# A nanobody against an HPt domain-containing protein

The target was an HPt domain-containing protein from a viral metagenome.

Target sequence: MYSLNKYIFEEVCDNNMELYNDIMETIRCDYNEIIDKMAHELCIPEIRQLVHKLVGVILILEGKNYEIMYYLKLLLNIDKTATNLKHYQTYIKMITDYDKSFLGL

Starting nanobody, numbered sequentially along the chain: QVQLVESGGGLVQAGGSLRLSCAASGFTISGKFMAWYRQAPGKEREWVAAILARGRSTKYADSVKGRFTISRDNAKNTVYLQMNSLKPEDTAVYYCYVISGGQYWGQGTQVTVSA

Computed backbone of the complex, before any changes:
Amino acid sequence: MYSLNKYIFEEVCDNNMELYNDIMETIRCDYNEIIDKMAHELCIPEIRQLVHKLVGVILILEGKNYEIMYYLKLLLNIDKTATNLKHYQTYIKMITDYDKSFLGL
Amino acid sequence: QVQLVESGGGLVQAGGSLRLSCAASGFTISGKFMAWYRQAPGKEREWVAAILARGRSTKYADSVKGRFTISRDNAKNTVYLQMNSLKPEDTAVYYCYVISGGQYWGQGTQVTVSA
Repeated sequence: MYSLNKYIFEEVCDNNMELYNDIMETIRCDYNEIIDKMAHELCIPEIRQLVHKLVGVILILEGKNYEIMYYLKLLLNIDKTATNLKHYQTYIKMITDYDKSFLGL
Repeated sequence: QVQLVESGGGLVQAGGSLRLSCAASGFTISGKFMAWYRQAPGKEREWVAAILARGRSTKYADSVKGRFTISRDNAKNTVYLQMNSLKPEDTAVYYCYVISGGQYWGQGTQVTVSA
């Protein structure tokens, strides 16, 4: 069971449940779309763009301290060496397999 | 690289009309949740109008129903707020808002309605 996101419901939606449900579904769809693209993307510049988008989605939920943010930061540094491809794949899997309960699923 | 730029604000007499524009770049507005908010001096920001992502319906705060209309022009990648029958109580900074891989706010445009 998942509680309402207080910031979104109160500050963004002015306690309007129909707006809240639409916004939360939009957030879930954006998150899942980004995750799916990350699972199939091999190009580091494209991964960097996807990481920035995913961080933006998580920050809407005030998730700065979520463990997934640590893995996203690791991906931003991956382009330092060509030998990091296996680490890249590992970090992608940790992100794409991350527990989605914070999305209210 | 998502940007929202509002325009169309200004000074208008009560009973008049203004059309606000929110030009978007870095994403396409089709199918997105987009909304207008306003903040009057000394008050909290409040929602005014929205185009919902799902169902494409429009919703309005009770204080503006029948007077304001939100719309979008996909070819210009722009959302509009048509404001008719303006009242001094509508005086505020108006902000455009979108969710597209994050949440984004415009810098706002001032609307001032004189008695």

All structures and outcomes described here were computed with a structural model and remain unverified by experiment.

## CDR3 and its neighbouring loops

The first step was A53P+I99V+G101E. The backbones of binder Ala53 and Gly101 hydrogen-bonded to target Asp22 and Asp30, respectively, while binder Ile99 lay against target Ile23, Thr26 and Ile27. Set against the starting design, the variant was predicted to bind far less well. It had no reliable pose. Proline lacks a backbone NH, valine shortens the reach, and glutamate may have repelled target Asp30, but these effects could not be separated.

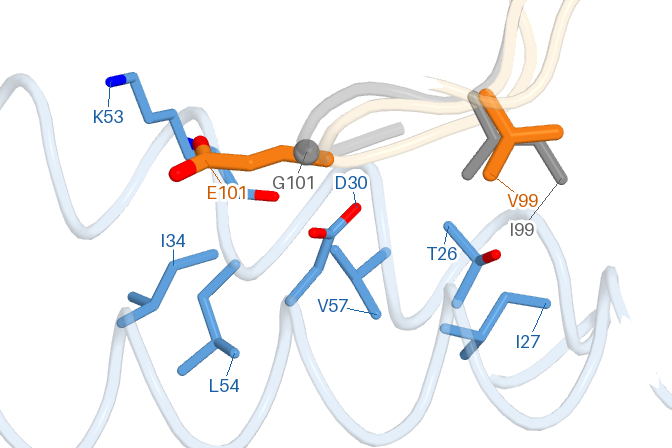
I99V and G101E laid onto the earlier pose near target Thr26, Ile27 and Asp30, with old side chains gray, new ones orange and target residues blue. Here and below, any dashes link polar atoms that lie close in one sampled model; the description keeps to bonds found in a majority of the models.

I99L+G101P+Q103M changed two of the same positions, along with binder Gln103, which hydrogen-bonded to target Tyr7 and touched Ile60. In the model, this step seemed to hurt binding severely. No dependable placement emerged, possibly because proline and methionine could not keep the original hydrogen bonds.

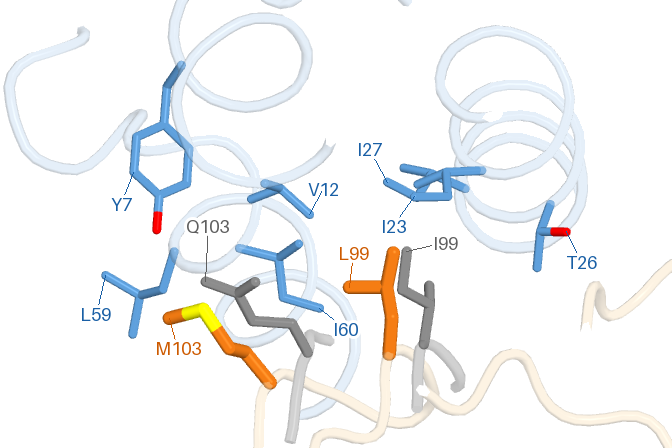
I99L and Q103M near target Tyr7, Ile23, Ile27 and Ile60.

In F33L+L52M, binder Phe33 had covered target Leu19 and Ile23, and binder Leu52 had rested against target Asp22. Predicted affinity fell far below that of the current lead, still the starting design. The pose was uncertain. Both replacements were hydrophobic, suggesting that shape mattered as well as nonpolar character.

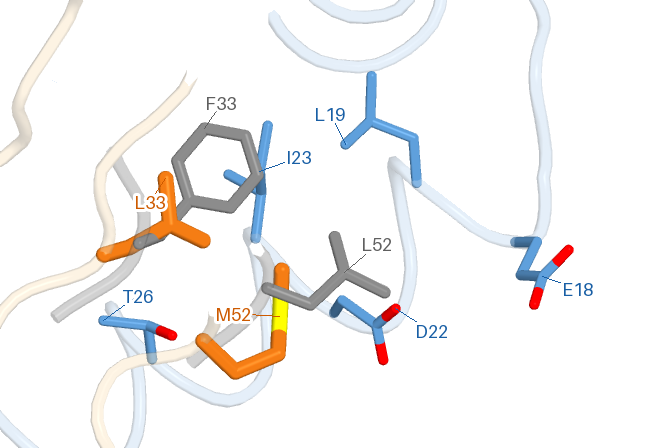
F33L and L52M near target Leu19, Asp22 and Ile23.

G101Y added a side chain where binder Gly101 had offered only its backbone hydrogen bond to target Asp30. Compared with the current lead, its predicted binding was far superior. Tyr101 kept that bond, spread across target Asp30, Glu33, Ile34 and Lys53, and hydrogen-bonded to Glu33. Binder Arg54 also gained contact with target Asp22. A broad ring with a polar tip probably suited this mixture of hydrocarbon and charge. The variant became the current lead.

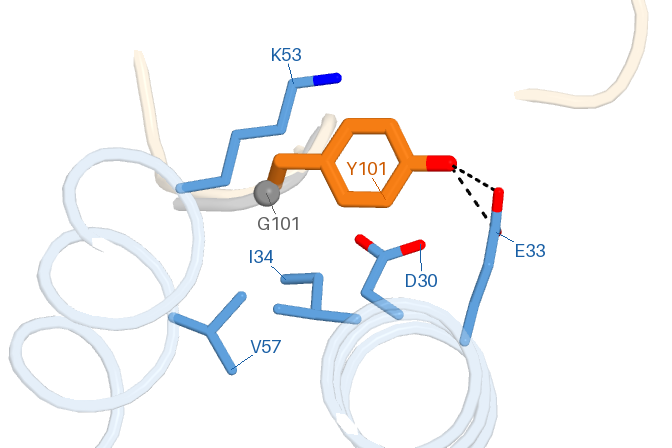
G101Y near target Asp30, Glu33, Ile34 and Lys53.

## CDR2 and the margins of CDR3

L52N+G102D replaced binder Leu52, then touching target Leu19 and Asp22, and binder Gly102, which grazed target Gly56, Val57 and Ile60. The pair appeared to damage modelled binding badly. The model could not settle on a pose. Either edit may have placed a polar group against nonpolar surface.

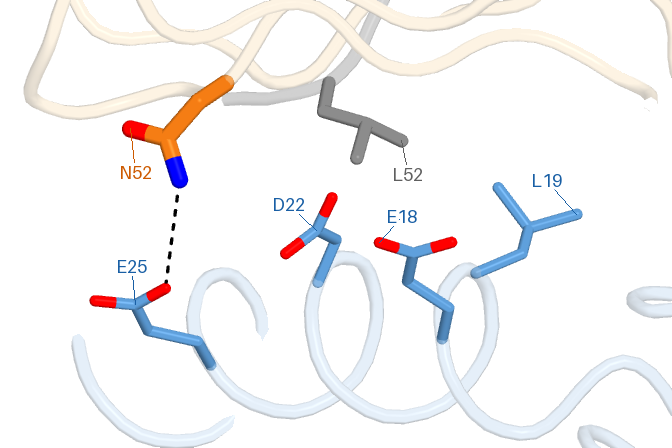
L52N near target Glu18, Leu19 and Asp22.

S57R changed binder Ser57, which had no steady contact with the target. Predicted affinity roughly matched that of the current lead. Arg57 formed a salt bridge with target Glu18, which binder Leu52 now also touched. Exposed ion pairs often gain little over hydration, which may explain the result. The edit was not kept.

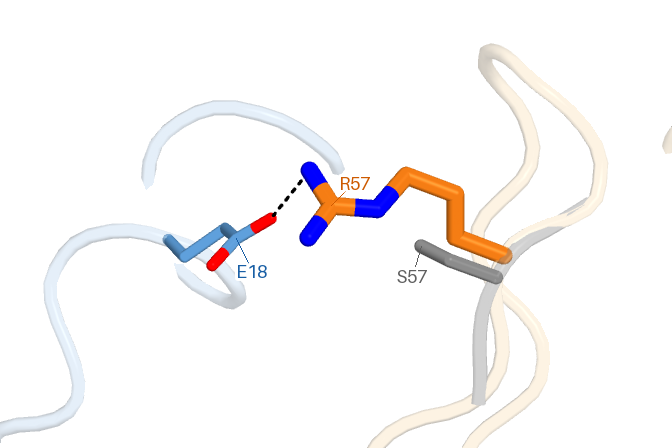
S57R near target Glu18.

K59H+I99S+Y101H altered binder Lys59, which paired with target Glu18 and touched Leu19; binder Ile99, against target Ile23 and Thr26; and binder Tyr101, on the target patch around Ile34. Against the current lead, computed binding was far inferior. No trustworthy pose remained, plausibly because the edits gave up a positive charge and considerable packing surface together.

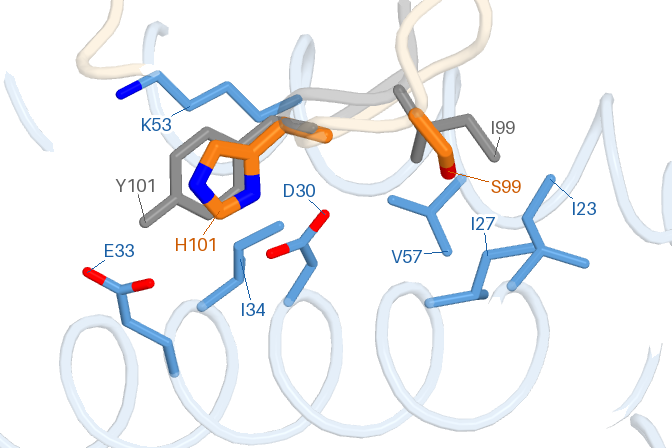
Y101H and I99S near target Ile23, Asp30, Ile34 and Lys53.

A50Q+S100K enlarged binder Ala50 and Ser100, which only brushed target Leu19 and Asp30, respectively. The step seemed to hurt predicted binding greatly. With no secure placement, the cause was unclear, although a light contact need not mean room for a longer side chain.

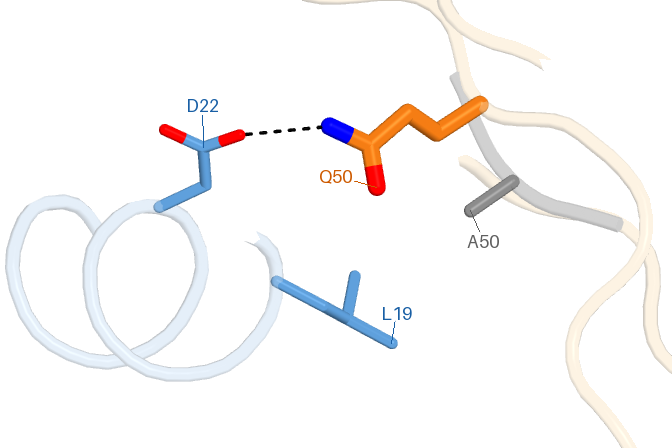
A50Q near target Leu19 and Asp22.

## The surface around target Asp30

I99F+Y101I moved the aromatic ring within CDR3. Binder Ile99 had touched target Ile23 and Thr26, while binder Tyr101 had covered target Asp30, Glu33, Ile34 and Lys53. Modelled affinity dropped far below that of the current lead. Phe99 additionally reached target Ile27 and Ile60, but Ile101 lost Glu33 and Ile34. Binder Gln103 regained its hydrogen bond to target Tyr7, while binder Trp47 lost its backbone bond to target Asp14. Reduced coverage at 101 may have outweighed the gains.

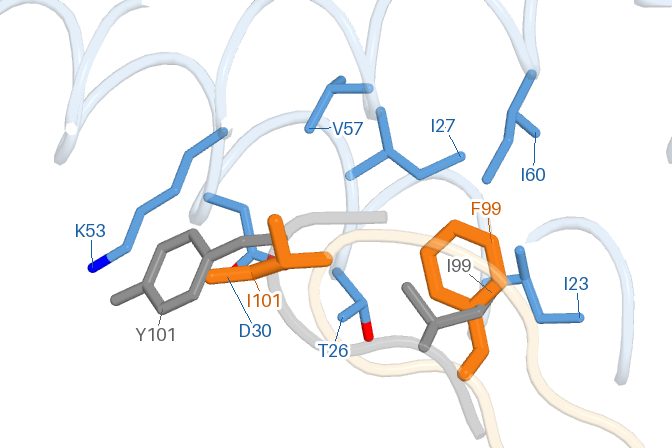
Y101I and I99F near target Ile27, Asp30, Lys53 and Ile60.

K32R changed binder Lys32 in CDR1, a residue without a lasting target contact. Beside the current lead, its predicted binding was about the same. Arg32 made a salt bridge with target Asp30, and binder Ile99 touched target Ile27 again. As with S57R, a peripheral charge pair apparently added little, and it was left behind.

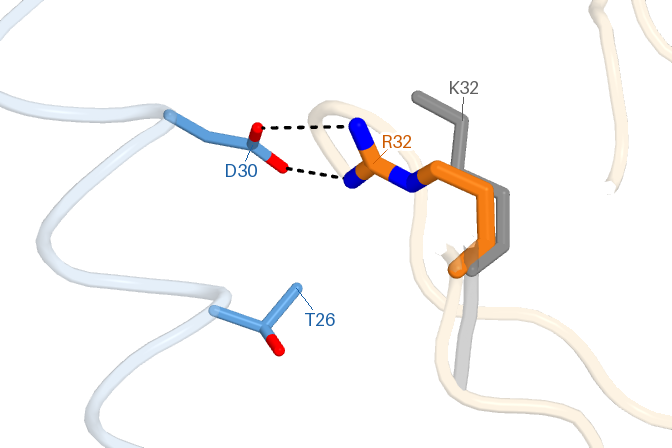
K32R near target Thr26 and Asp30.

F33Y+I99Y+Q103E replaced binder Phe33, over target Leu19 and Ile23; binder Ile99, over target Ile23 and Thr26; and binder Gln103, beside target Ile60. The combination appeared to help binding in the model. Tyr33 kept the old contacts. Tyr99 spanned target Thr26, Ile27, Asp30 and Ile60 and hydrogen-bonded to Asp30, while Glu103 touched target Tyr7 and Ile60 and hydrogen-bonded to Tyr7. Binder Tyr101 lost its hydrogen bonds and its contact with target Glu33. Pairing packing with hydrogen bonding at 99 and 103 probably compensated, though no edit was isolated. All three entered the current lead.

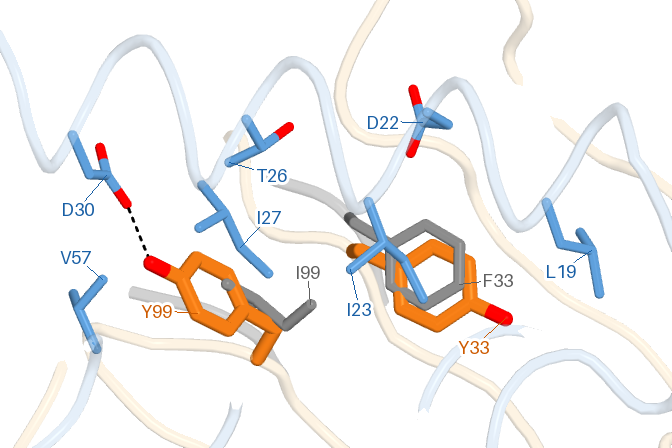
I99Y and F33Y near target Leu19, Ile23, Ile27 and Asp30.

## The patch at target Val12, Leu19 and Asp22

Y33V+R54H+Y101M changed binder Tyr33, over target Leu19 and Ile23, and binder Tyr101, against target Asp30, Ile34 and Lys53. It also replaced binder Arg54, which touched target Asp22 and Glu25 and bonded to Asp22 through its backbone. Expected affinity decreased sharply relative to the current lead. The pose became unreliable, perhaps from losing both rings and a positive charge beside acidic residues.

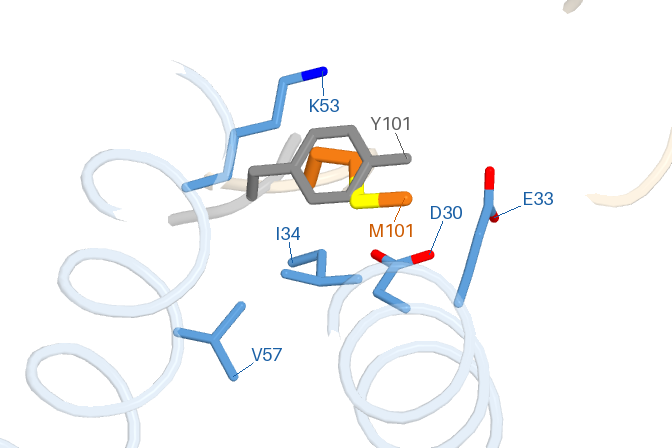
Y101M near target Asp30, Ile34 and Lys53.

I29V+Y33W trimmed binder Ile29, which made no steady target contact, and enlarged binder Tyr33, which covered target Leu19 and Ile23. Measured against the current lead only in the model, binding was superior. Trp33 extended to target Val12 and Asp22 and hydrogen-bonded to the Leu19 backbone. Binder Gly55 gained a backbone bond to target Asp22 and binder Tyr99 reached target Ile23, although binder Trp47 lost its bond to target Asp14. The indole's broad face and NH donor were the likelier cause, since Val29 stayed out of contact, but the edits were not tested apart. Both were carried forward.

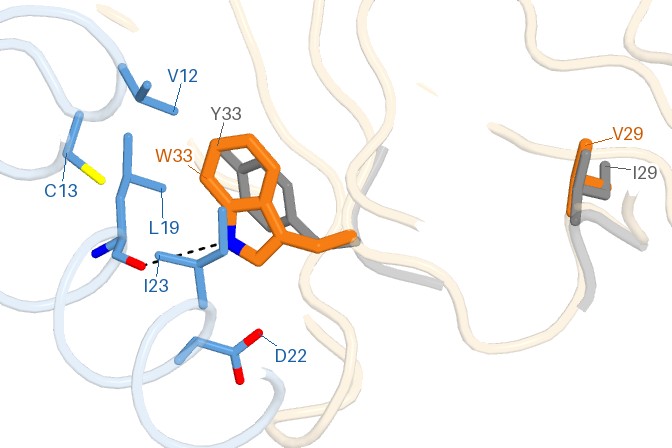
Y33W and I29V, with target Val12, Leu19, Asp22 and Ile23.

L52I+Y97K altered binder Leu52, against target Leu19 and Asp22, and binder Tyr97, against target Val12. This step seemed to weaken predicted binding greatly. Ile52 no longer reached Leu19, and Lys97 only skimmed Val12. Binder Trp33 lost its hydrogen bond, and binder Tyr37 and Trp47 lost packing against target Val12 and Asp14, respectively. The hydrophobic cluster appeared to have loosened as a whole.

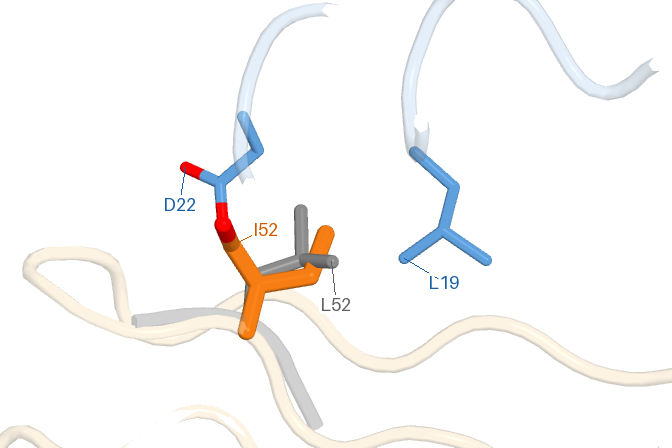
L52I near target Leu19 and Asp22.

W33I+A50I+L52N replaced binder Trp33, Ala50 and Leu52, all in contact with target Leu19, though Ala50 only lightly. Computed affinity was far lower than for the current lead. No credible pose was found. Isoleucine could supply neither the indole's surface nor its hydrogen bond, and the other edits may have added crowding or misplaced polarity.

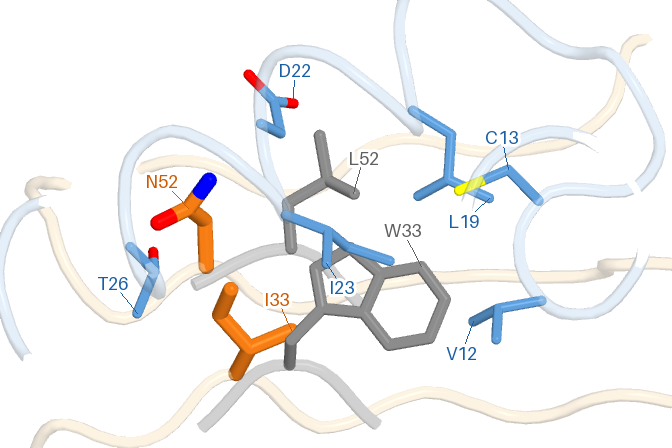
W33I and L52N near target Val12, Leu19, Asp22 and Ile23.

## The surface from target Glu18 to Ile60

Y97N+Y99R+E103F changed binder Tyr97, on target Val12; binder Tyr99, which stretched from target Ile23 to Ile60 and bonded to Asp30; and binder Glu103, which bonded to target Tyr7. Set against the current lead, predicted binding was far inferior. The placement was too uncertain to read, but the edits removed rings from largely nonpolar surface and a hydrogen-bond partner from target Tyr7.

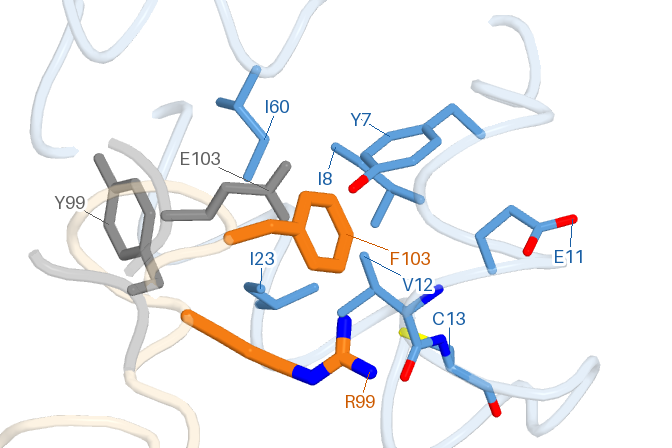
Y99R and E103F laid onto the earlier pose near target Tyr7, Val12, Ile23 and Ile60.

L52K+K59D+Y99W replaced binder Leu52, beside target Leu19 and Asp22; binder Lys59, paired with target Glu18; and binder Tyr99, bonded to target Asp30. The step appeared to hurt modelled binding. Lys52 lost Leu19, and Asp59 put a like charge near Glu18. Trp99 kept the Asp30 bond and reached target Val57 but left Ile23 and Thr26. Binder Trp47 and Tyr101 regained hydrogen bonds, while binder Trp33 and Ala53 lost theirs. Repulsion and lost packing were plausible causes, leaving the effect of Trp99 alone unknown.

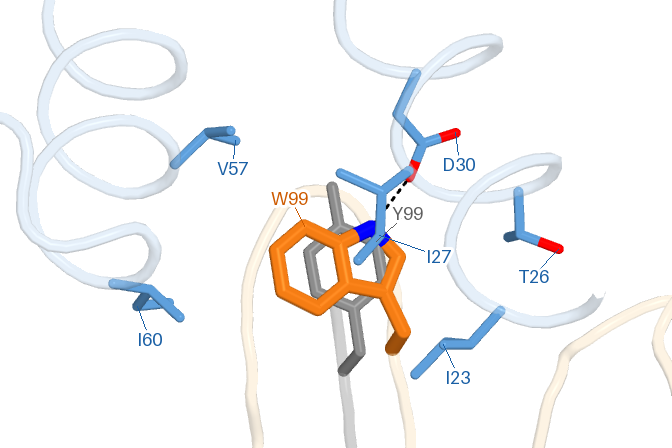
Y99W near target Ile27, Asp30, Val57 and Ile60.

## The interface as a whole

The best design carried I29V+F33W+I99Y+G101Y+Q103E. It had a confidently modelled interface and was predicted to bind far better than the start.

Its sequence: QVQLVESGGGLVQAGGSLRLSCAASGFTVSGKWMAWYRQAPGKEREWVAAILARGRSTKYADSVKGRFTISRDNAKNTVYLQMNSLKPEDTAVYYCYVYSYGEYWGQGTQVTVSA

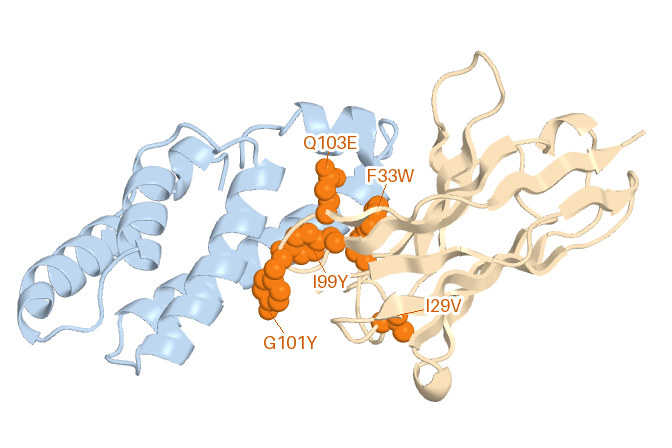
The whole final complex, with the target pale blue, the binder pale orange and side chains differing from the start as orange spheres.

The predictions favored large aromatic side chains with hydrogen-bond donors against the target's helices. Binder Trp33 covered target Val12, Leu19 and Ile23; binder Tyr99 spanned target Ile23, Thr26, Ile27 and Ile60 while bonding to Asp30; and binder Tyr101 lay over target Ile34 and Lys53. Only G101Y was shown to help the prediction on its own.

Around these, the favored designs kept binder Tyr37 and Tyr97 on target Val12, and binder Trp47 and Leu52 on target Leu19. The binder's backbone at 53 to 55 bonded to target Asp22, binder Lys59 paired with target Glu18, and binder Glu103 accepted a hydrogen bond from target Tyr7.

The predictions gave no clear reward for extra peripheral salt bridges. They disfavored combinations that put nonaromatic residues at binder 33 or 97, replaced Tyr101 or Leu52, enlarged Ala50 or Gly102, introduced proline at 53 or 101, or placed an acid opposite target Glu18.